A face built mostly of β-strands poses a mixed chemical problem: a binder has to cover exposed nonpolar side chains while accommodating the lysines, glutamates and backbone groups around them. Here that face belongs to a DNA ligase D 3'-phosphoesterase domain-containing protein, and the binder is a nanobody. All structures and binding outcomes below are computed, and none has been checked by experiment.

Target sequence: MPTFVVHEHWATAHHFDFRLEMDGVLKSWAVPKGPPLESGTKRLAIAVEDHALEYGSFEGTIPEGGYGAGKVTIWDRGEYVLMEREPHMILIDIQGARLRGPYVLIFMKEERGQEQWLLFKKSS

Starting nanobody: EVQLVESGGGLVQPGRSLTLSCAASGFTVRDSFMGWYRQAPGKQRELVAAIDEGSTFYADSVKGRFTISRDNAKNSIYLQMNSLRPEDTALYYCAALPSTSTSFYWGQGTQVTVSS

Folding the sequences together gives this model.
């Protein structure tokens, strides 16, 4: 099964990175307030550059002057089931230590090459 | 068969109001993710407002002016659009992720034109 990882990142602004193993890479979204634990709470998720799969196990400090400088820790990790993938929606069943159950990424808009999505836990 | 049918669009002057309706069939709106998207000429479709069982969401550009609501008895959602501006001109689409489905569904769209 494909993997997911959530990195917690203390960069210029504290945020979380939600990453899904998909298409041979880690598809990644910056989530300023982190993925929600409760159903119904909707979080802004900003699509960022793909990362190599090996980055999913990374923890450490990225040196000053580089992209994404700051401390990175793994906040959650595990596997997921891809339930559906459409241009405006990704539906997954997450099997993590903190995040569990159906999660949805809903496309909001693209502005100047930056895609904005909503991330939330689907109520059953 | 899942179907979404929008209505209520039209030509209005700036500052006026419109109510859009979306009648759903083939699933129950009560426990589904429902949303209104809009697409202006030459632009990408964008989410305007959404409602699910527990909460609502509004794009910053419409907060305080638009209200999404649900009528479970009529299996419908609505978008009350107040204080309309020319930049609200777009084709408005009802969208759904039914609680019983893994697929995202779209209506045909209803046109809203805000002009003097």
């Amino acid at each position: 099964m494909p993997t997911f990882v959530v990195h917690e990142h203390w960069a210029t602004a504290h945020h979380f990175d939600f990453r899904l193993e998909m298409d041979g890479v880690l598809k990644s979204w910056a989530v300023p307030k982190g993925p929600p634990l409760e159903s119904g709470t909707k979080r802004l998720a900003i699509a960022v550059e793909d990362h190599a799969l090996e980055y999913g196990s990374f923890e450490g400090t990225i040196p000053e002057g580089g992209y994404g400088a700051g401390k990175v820790t793994i906040w959650d990790r595990g596997e997921y089931v891809l339930m559906e993938r459409e241009p405006h929606m990704i539906l997954i069943d997450i099997q993590g230590a903190r995040l569990r159950g159906p999660y949805v990424l809903i496309f909001m808009k693209e502005e100047r090459g930056q895609e904005q999505w909503l991330l939330f836990k689907k109520s059953s | 068969e899942v179907q979404l049918v929008e209505s209520g669009g039209g030509l209005v002057q700036p500052g006026r109001s419109l109510t859009l309706s979306c009648a759903a069939s083939g699933f129950t709106v009560r426990d589904s993710f429902m949303g209104w998207y809009r697409q202006a000429p030459g632009k990408q479709r964008e989410l305007v407002a959404a409602i699910d069982e527990g909460s609502t969401f509004y794009a910053d550009s419409v907060k305080g002016r638009f209200t999404i609501s649900r009528d479970n008895a009529k299996n419908s959602i609505y978008l009350q659009m107040n204080s309309l501006r020319p930049e609200d001109t777009a084709l408005y689409y009802c969208a759904a992720l039914p609680s019983t489905s893994t697929s995202f569904y779209w209506g045909q769209g209803t046109q809203v034109t805000v002009s003097s």

Numbering runs sequentially along each chain rather than following an antibody scheme. Each design is made from, and compared with, the best so far, called the parent.

## Pro98Gly

Pro98Gly, in CDR3, is predicted to impair binding. Proline only grazes target Lys122, whereas glycine makes a backbone hydrogen bond to it. The contacts do not explain the loss, though a more flexible loop may be responsible.

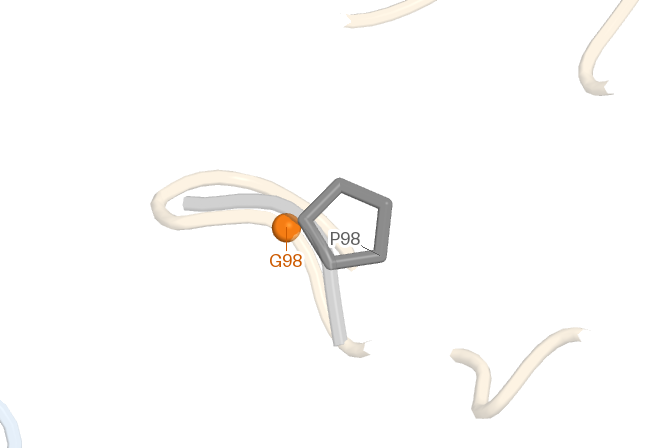
Pro98Gly, with the old side chain gray and the new orange; target residues, blue in other close-ups, are too distant to be drawn. Each close-up shows one of several predicted models, with close polar atoms joined by dashes; the discussion ignores those that don't recur across predictions.

## Phe57Ile/Phe104Ser

With Phe57Ile/Phe104Ser, predicted binding is reduced. In CDR2, Ile57 keeps target Leu118 but trades Met108 for Lys42. In CDR3, Ser104 hydrogen-bonds to target Glu84 and Glu86 but gives up Ile106, and contacts shift elsewhere too. The new polar bonds may not repay the loss of two rings, but neither change is isolated.

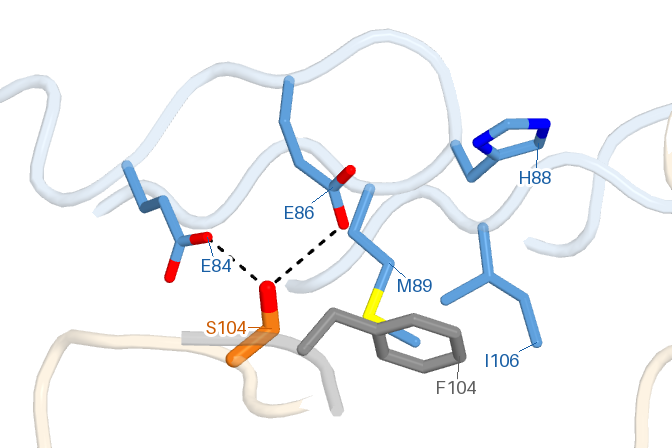
Phe104Ser with target Glu84, Glu86, His88, Met89 and Ile106.

## Phe33Tyr/Phe57Gly

Phe33Tyr/Phe57Gly is predicted to impair binding severely. In the parent, Phe33 of CDR1 rests on target Lys42, Ile106 and Phe120, while binder Phe57 covers Met108 and Leu118. The variant cannot be placed reliably, so the cause could be the added hydroxyl, the removed ring or both.

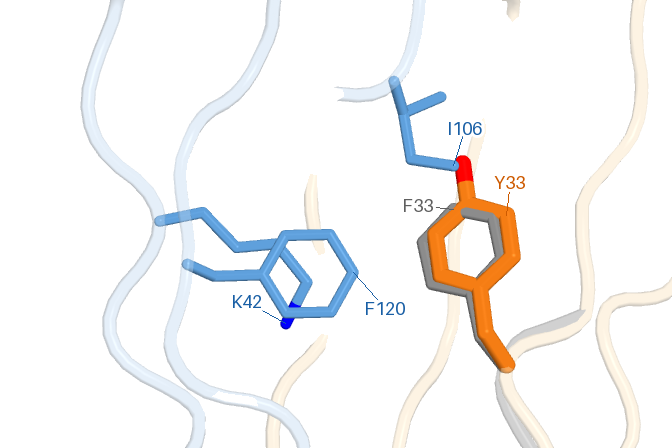
Phe33Tyr laid onto the parent's pose, with target Lys42, Ile106 and Phe120.

## Ser55Arg

The CDR2 change Ser55Arg reduces predicted binding. Serine hydrogen-bonds to target Lys42 and the Gly40 backbone, while arginine merely brushes that loop. Binder Ser99 also loses its backbone bond to target Lys122. A long, positive side chain probably sits poorly beside a lysine.

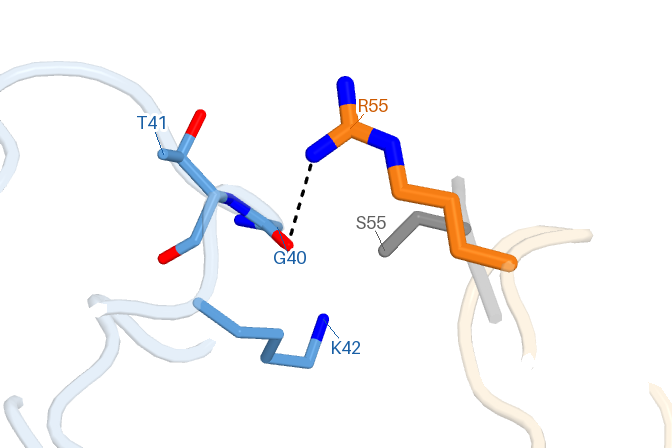
Ser55Arg beside target Gly40, Thr41 and Lys42.

## Gly54Tyr

Gly54Tyr, also in CDR2, is predicted to improve binding. Glycine has no lasting contact, whereas tyrosine lies against target Ser39, Gly40 and Ser123. The ring appears to extend the interface over uncovered loop surface. This design becomes the parent.

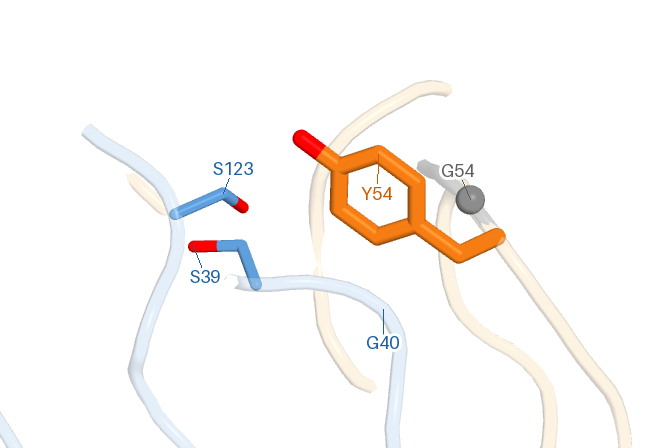
Gly54Tyr beside target Ser39, Gly40 and Ser123.

## Phe104Tyr

With Phe104Tyr, predicted binding is improved, and the change is carried forward. Tyrosine preserves the backbone hydrogen bond to target Glu86 and the packing against Met89 and Ile106, and also reaches His88. That wider coverage plausibly outweighs binder Leu97 losing touch with target Met89.

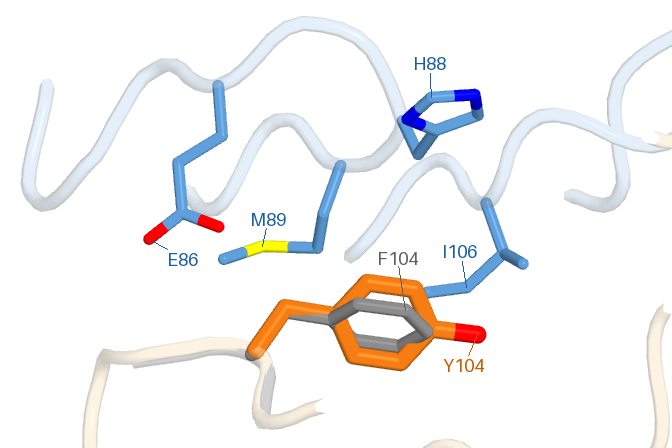
Phe104Tyr with target Glu86, His88, Met89 and Ile106.

## Leu97Tyr

Leu97Tyr, in CDR3, greatly reduces predicted binding. Tyrosine retains leucine's contacts with target Val104 and Lys122, adds Met89 and Leu91, and hydrogen-bonds to Lys122. However, binder Ser99 and Tyr104 lose their backbone bonds to target Lys122 and Glu86, respectively. The larger side chain may gain its contacts by displacing the rest of the loop.

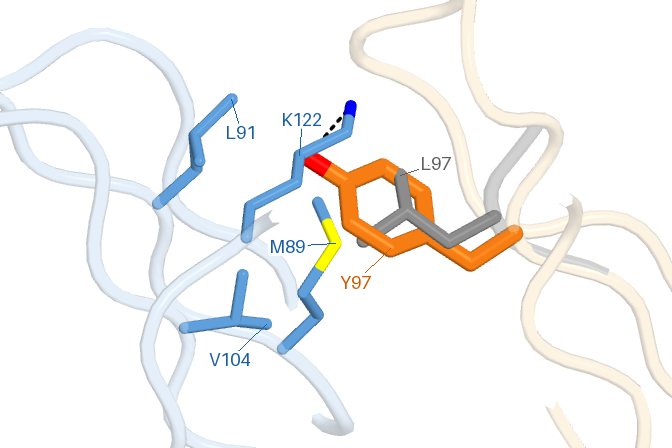
Leu97Tyr with target Met89, Leu91, Val104 and Lys122.

## Asp52Lys/Ser103Asp

For Asp52Lys/Ser103Asp, predicted binding is sharply reduced, and no dependable pose emerges. The parent's Asp52, in CDR2, forms a salt bridge with target Lys42, and its Ser103, in CDR3, lightly touches target Glu86 and Met89. Both changes would bring like charges together, so either could contribute.

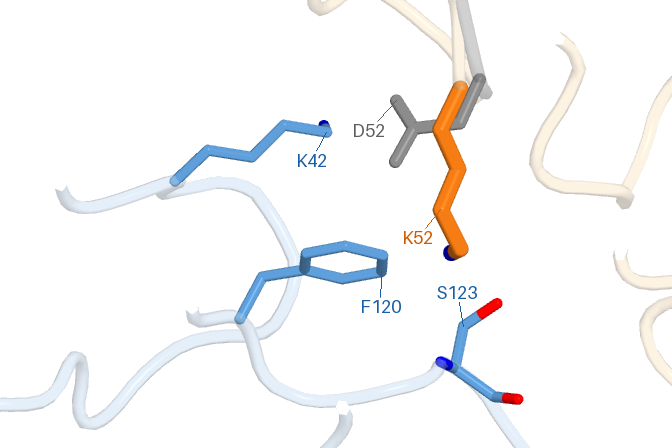
Asp52Lys laid onto the parent's pose, with target Lys42, Phe120 and Ser123.

## Ser55Pro/Ser103Asp

Ser55Pro/Ser103Asp is predicted to impair binding. Proline gives up serine's hydrogen bond to target Lys42, and Asp103 puts a negative charge near target Glu84 and Glu86. Repulsion is a reasonable explanation, although proline's constraint on the CDR2 backbone may also matter.

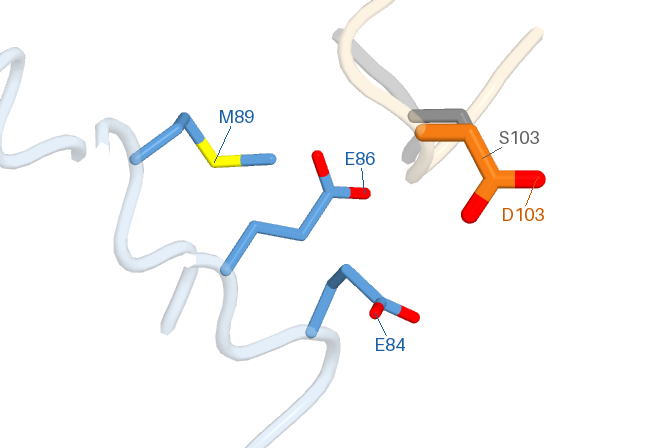
Ser103Asp with target Glu84, Glu86 and Met89.

## Phe57Tyr

Phe57Tyr leaves predicted binding about the same. The ring stays on target Met108 but no longer packs against Leu118, which suggests some latitude in how an aromatic residue sits here. The parent keeps phenylalanine.

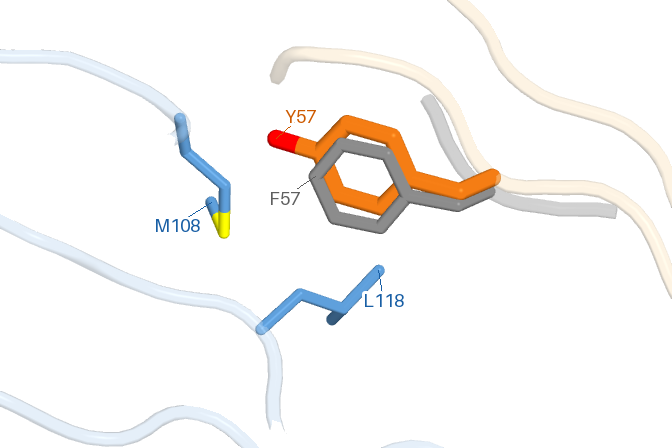
Phe57Tyr beside target Met108 and Leu118.

## Thr102Val

With Thr102Val in CDR3, predicted binding is essentially unchanged, so threonine stays. Both residues lean on target Leu91, and valine also meets Glu84. They are similar in shape, and the hydroxyl seems to matter little.

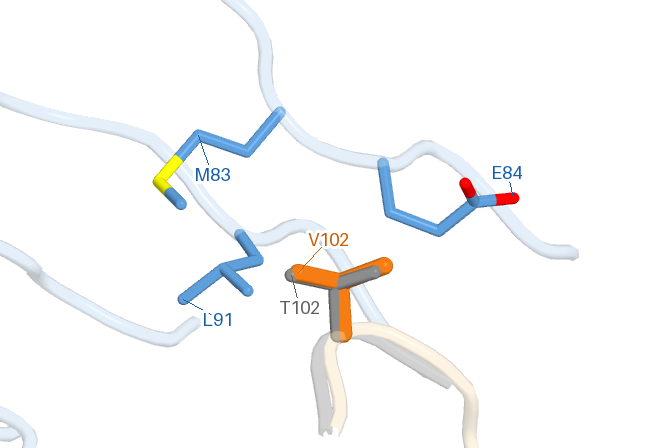
Thr102Val with target Met83, Glu84 and Leu91.

## Ser55Gly/Ser103Lys

Ser55Gly/Ser103Lys is predicted to improve binding, and both changes enter the parent. Glycine gives up the hydrogen bond to target Lys42, while Lys103 only skims target Glu84, Glu86 and Met89, so direct contacts do not account for the gain. Lysine may complement the acidic patch from a distance, or glycine may ease the CDR2 turn; neither can be credited alone.

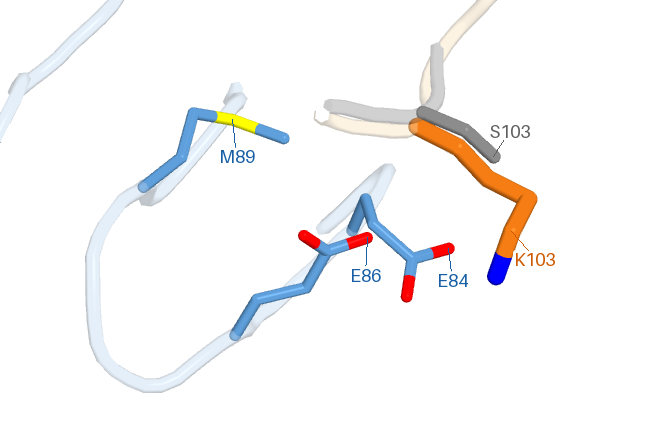
Ser103Lys with target Glu84, Glu86 and Met89.

## Leu97Asn/Ser101Gly

The CDR3 pair Leu97Asn/Ser101Gly has little effect on predicted binding and is not kept. Asn97 exchanges leucine's packing on target Val104 and Lys122 for contact with Met89 and a hydrogen bond to Lys122. Gly101, like serine, stays marginal, and binder Thr102 picks up target Met83. Gains and losses may roughly cancel.

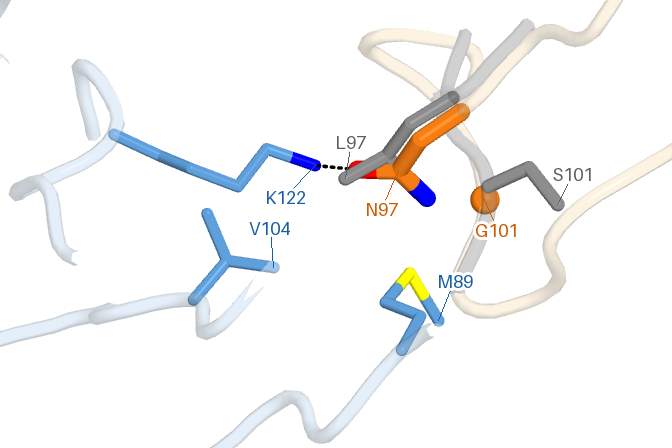
Leu97Asn/Ser101Gly with target Met89, Val104 and Lys122.

## Tyr104Lys

Tyr104Lys is predicted to impair binding greatly. Lysine still reaches target Met89 and Ile106, but loses His88 and the backbone bond to Glu86. Binder Phe33 slips off target Ile106, although binder Leu97 regains Met89. A positive charge near the glutamates apparently cannot replace the ring.

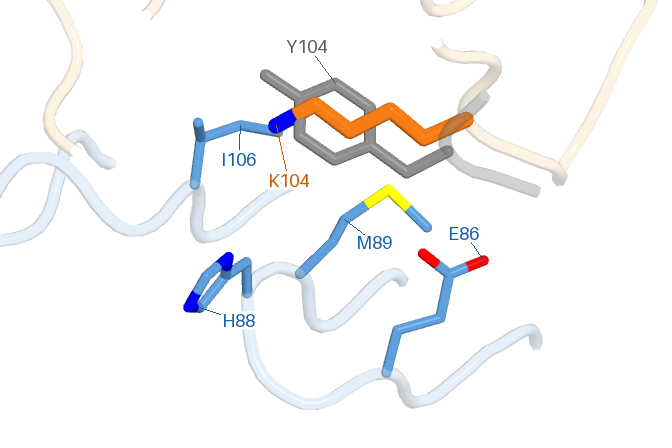
Tyr104Lys with target Glu86, His88, Met89 and Ile106.

## Tyr54Pro

After Tyr54Pro, predicted binding is reduced. The parent's tyrosine covers target Ser39 and Gly40 and hydrogen-bonds to Ser123, while proline keeps only Gly40. New contacts from binder Pro98 to target Lys122 and binder Thr102 to target Met83 seem not to make up for the lost coverage.

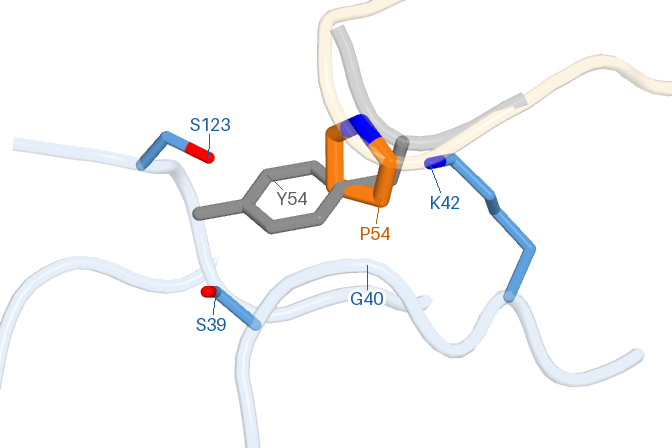
Tyr54Pro beside target Ser39, Gly40, Lys42 and Ser123.

## Ser99Glu

Ser99Glu, in CDR3, leaves predicted binding effectively unchanged and is not adopted. Glutamate could in principle pair with target Lys122, but like the parent's serine it makes only glancing contact, and no salt bridge appears.

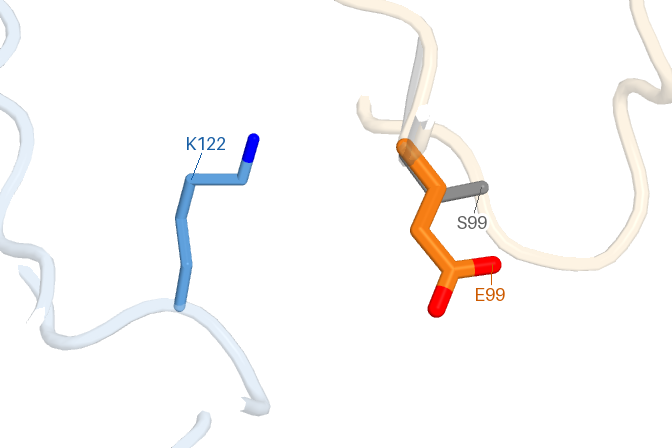
Ser99Glu beside target Lys122.

## Phe33Lys/Ser101Arg

Phe33Lys/Ser101Arg causes a large drop in predicted binding, with no trustworthy placement of the nanobody. The parent's Phe33 spans target Lys42, Ile106, Leu118 and Phe120, while its Ser101 hardly meets Lys122. Losing the ring and adding positive charges near target lysines could both be costly.

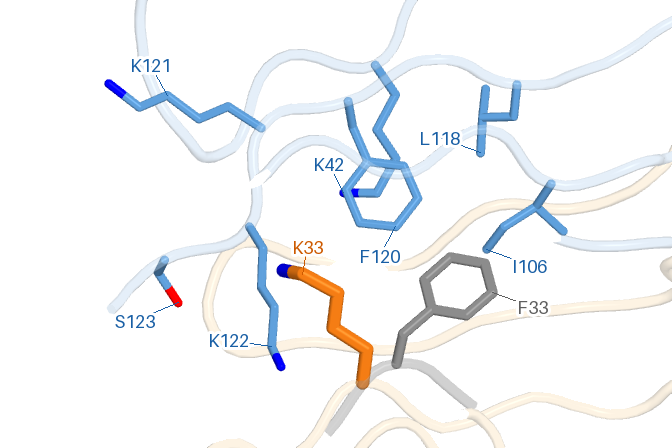
Phe33Lys with target residues including Lys42, Ile106, Leu118 and Phe120.

## Phe33Ala/Ser101Thr

With Phe33Ala/Ser101Thr, predicted binding is strongly reduced. Alanine retains only target Phe120 from the patch the ring covered. Thr101 gains a backbone hydrogen bond to target Lys122, and binder Thr102 reaches target Met83. The missing ring is the likelier cause, though it is not tested alone.

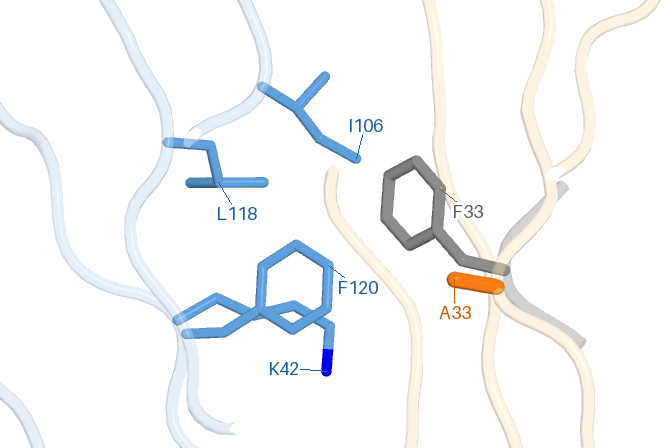
Phe33Ala with target Lys42, Ile106, Leu118 and Phe120.

## What the predictions favor

The best design overall carries Gly54Tyr/Ser55Gly/Ser103Lys/Phe104Tyr. Its interface is modelled with confidence, and its predicted binding is greatly improved over the start.

Final sequence: EVQLVESGGGLVQPGRSLTLSCAASGFTVRDSFMGWYRQAPGKQRELVAAIDEYGTFYADSVKGRFTISRDNAKNSIYLQMNSLRPEDTALYYCAALPSTSTKYYWGQGTQVTVSS

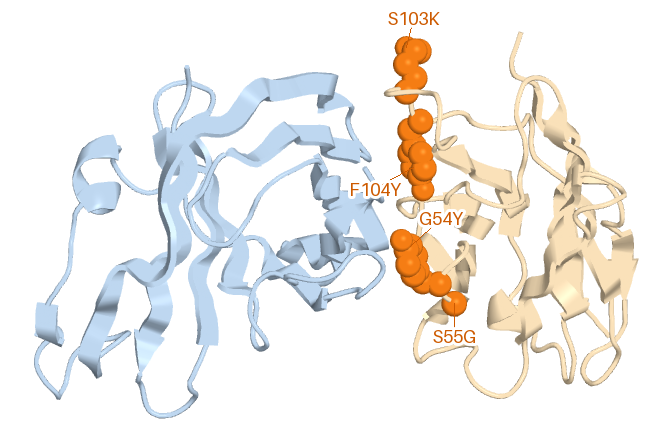
The final complex, with the target pale blue, the binder pale orange and side chains that differ from the start as orange spheres.

The predictions favor aromatic rings over the target's strands: binder Phe33 on the Ile106, Leu118 and Phe120 patch, phenylalanine or tyrosine at 57 on target Met108, and tyrosine at 104 across target His88, Met89 and Ile106. Binder Tyr54 extends this cover onto the neighboring loops. The nanobody framework also takes part, with Tyr37 and Leu47 hydrogen-bonding to the target backbone at Phe107 and Met108, and Trp106 resting on target His88.

The preferred charges are local: binder Asp52 opposite target Lys42, and binder Lys103, tested only together with Gly55, near target Glu84 and Glu86. Binder positions 99 and 102 tolerate the changes tried. The predictions argue against removing interface rings, setting like charges together, replacing Pro98 with glycine or putting a bulky ring at 97, even when the new residue gains contacts of its own.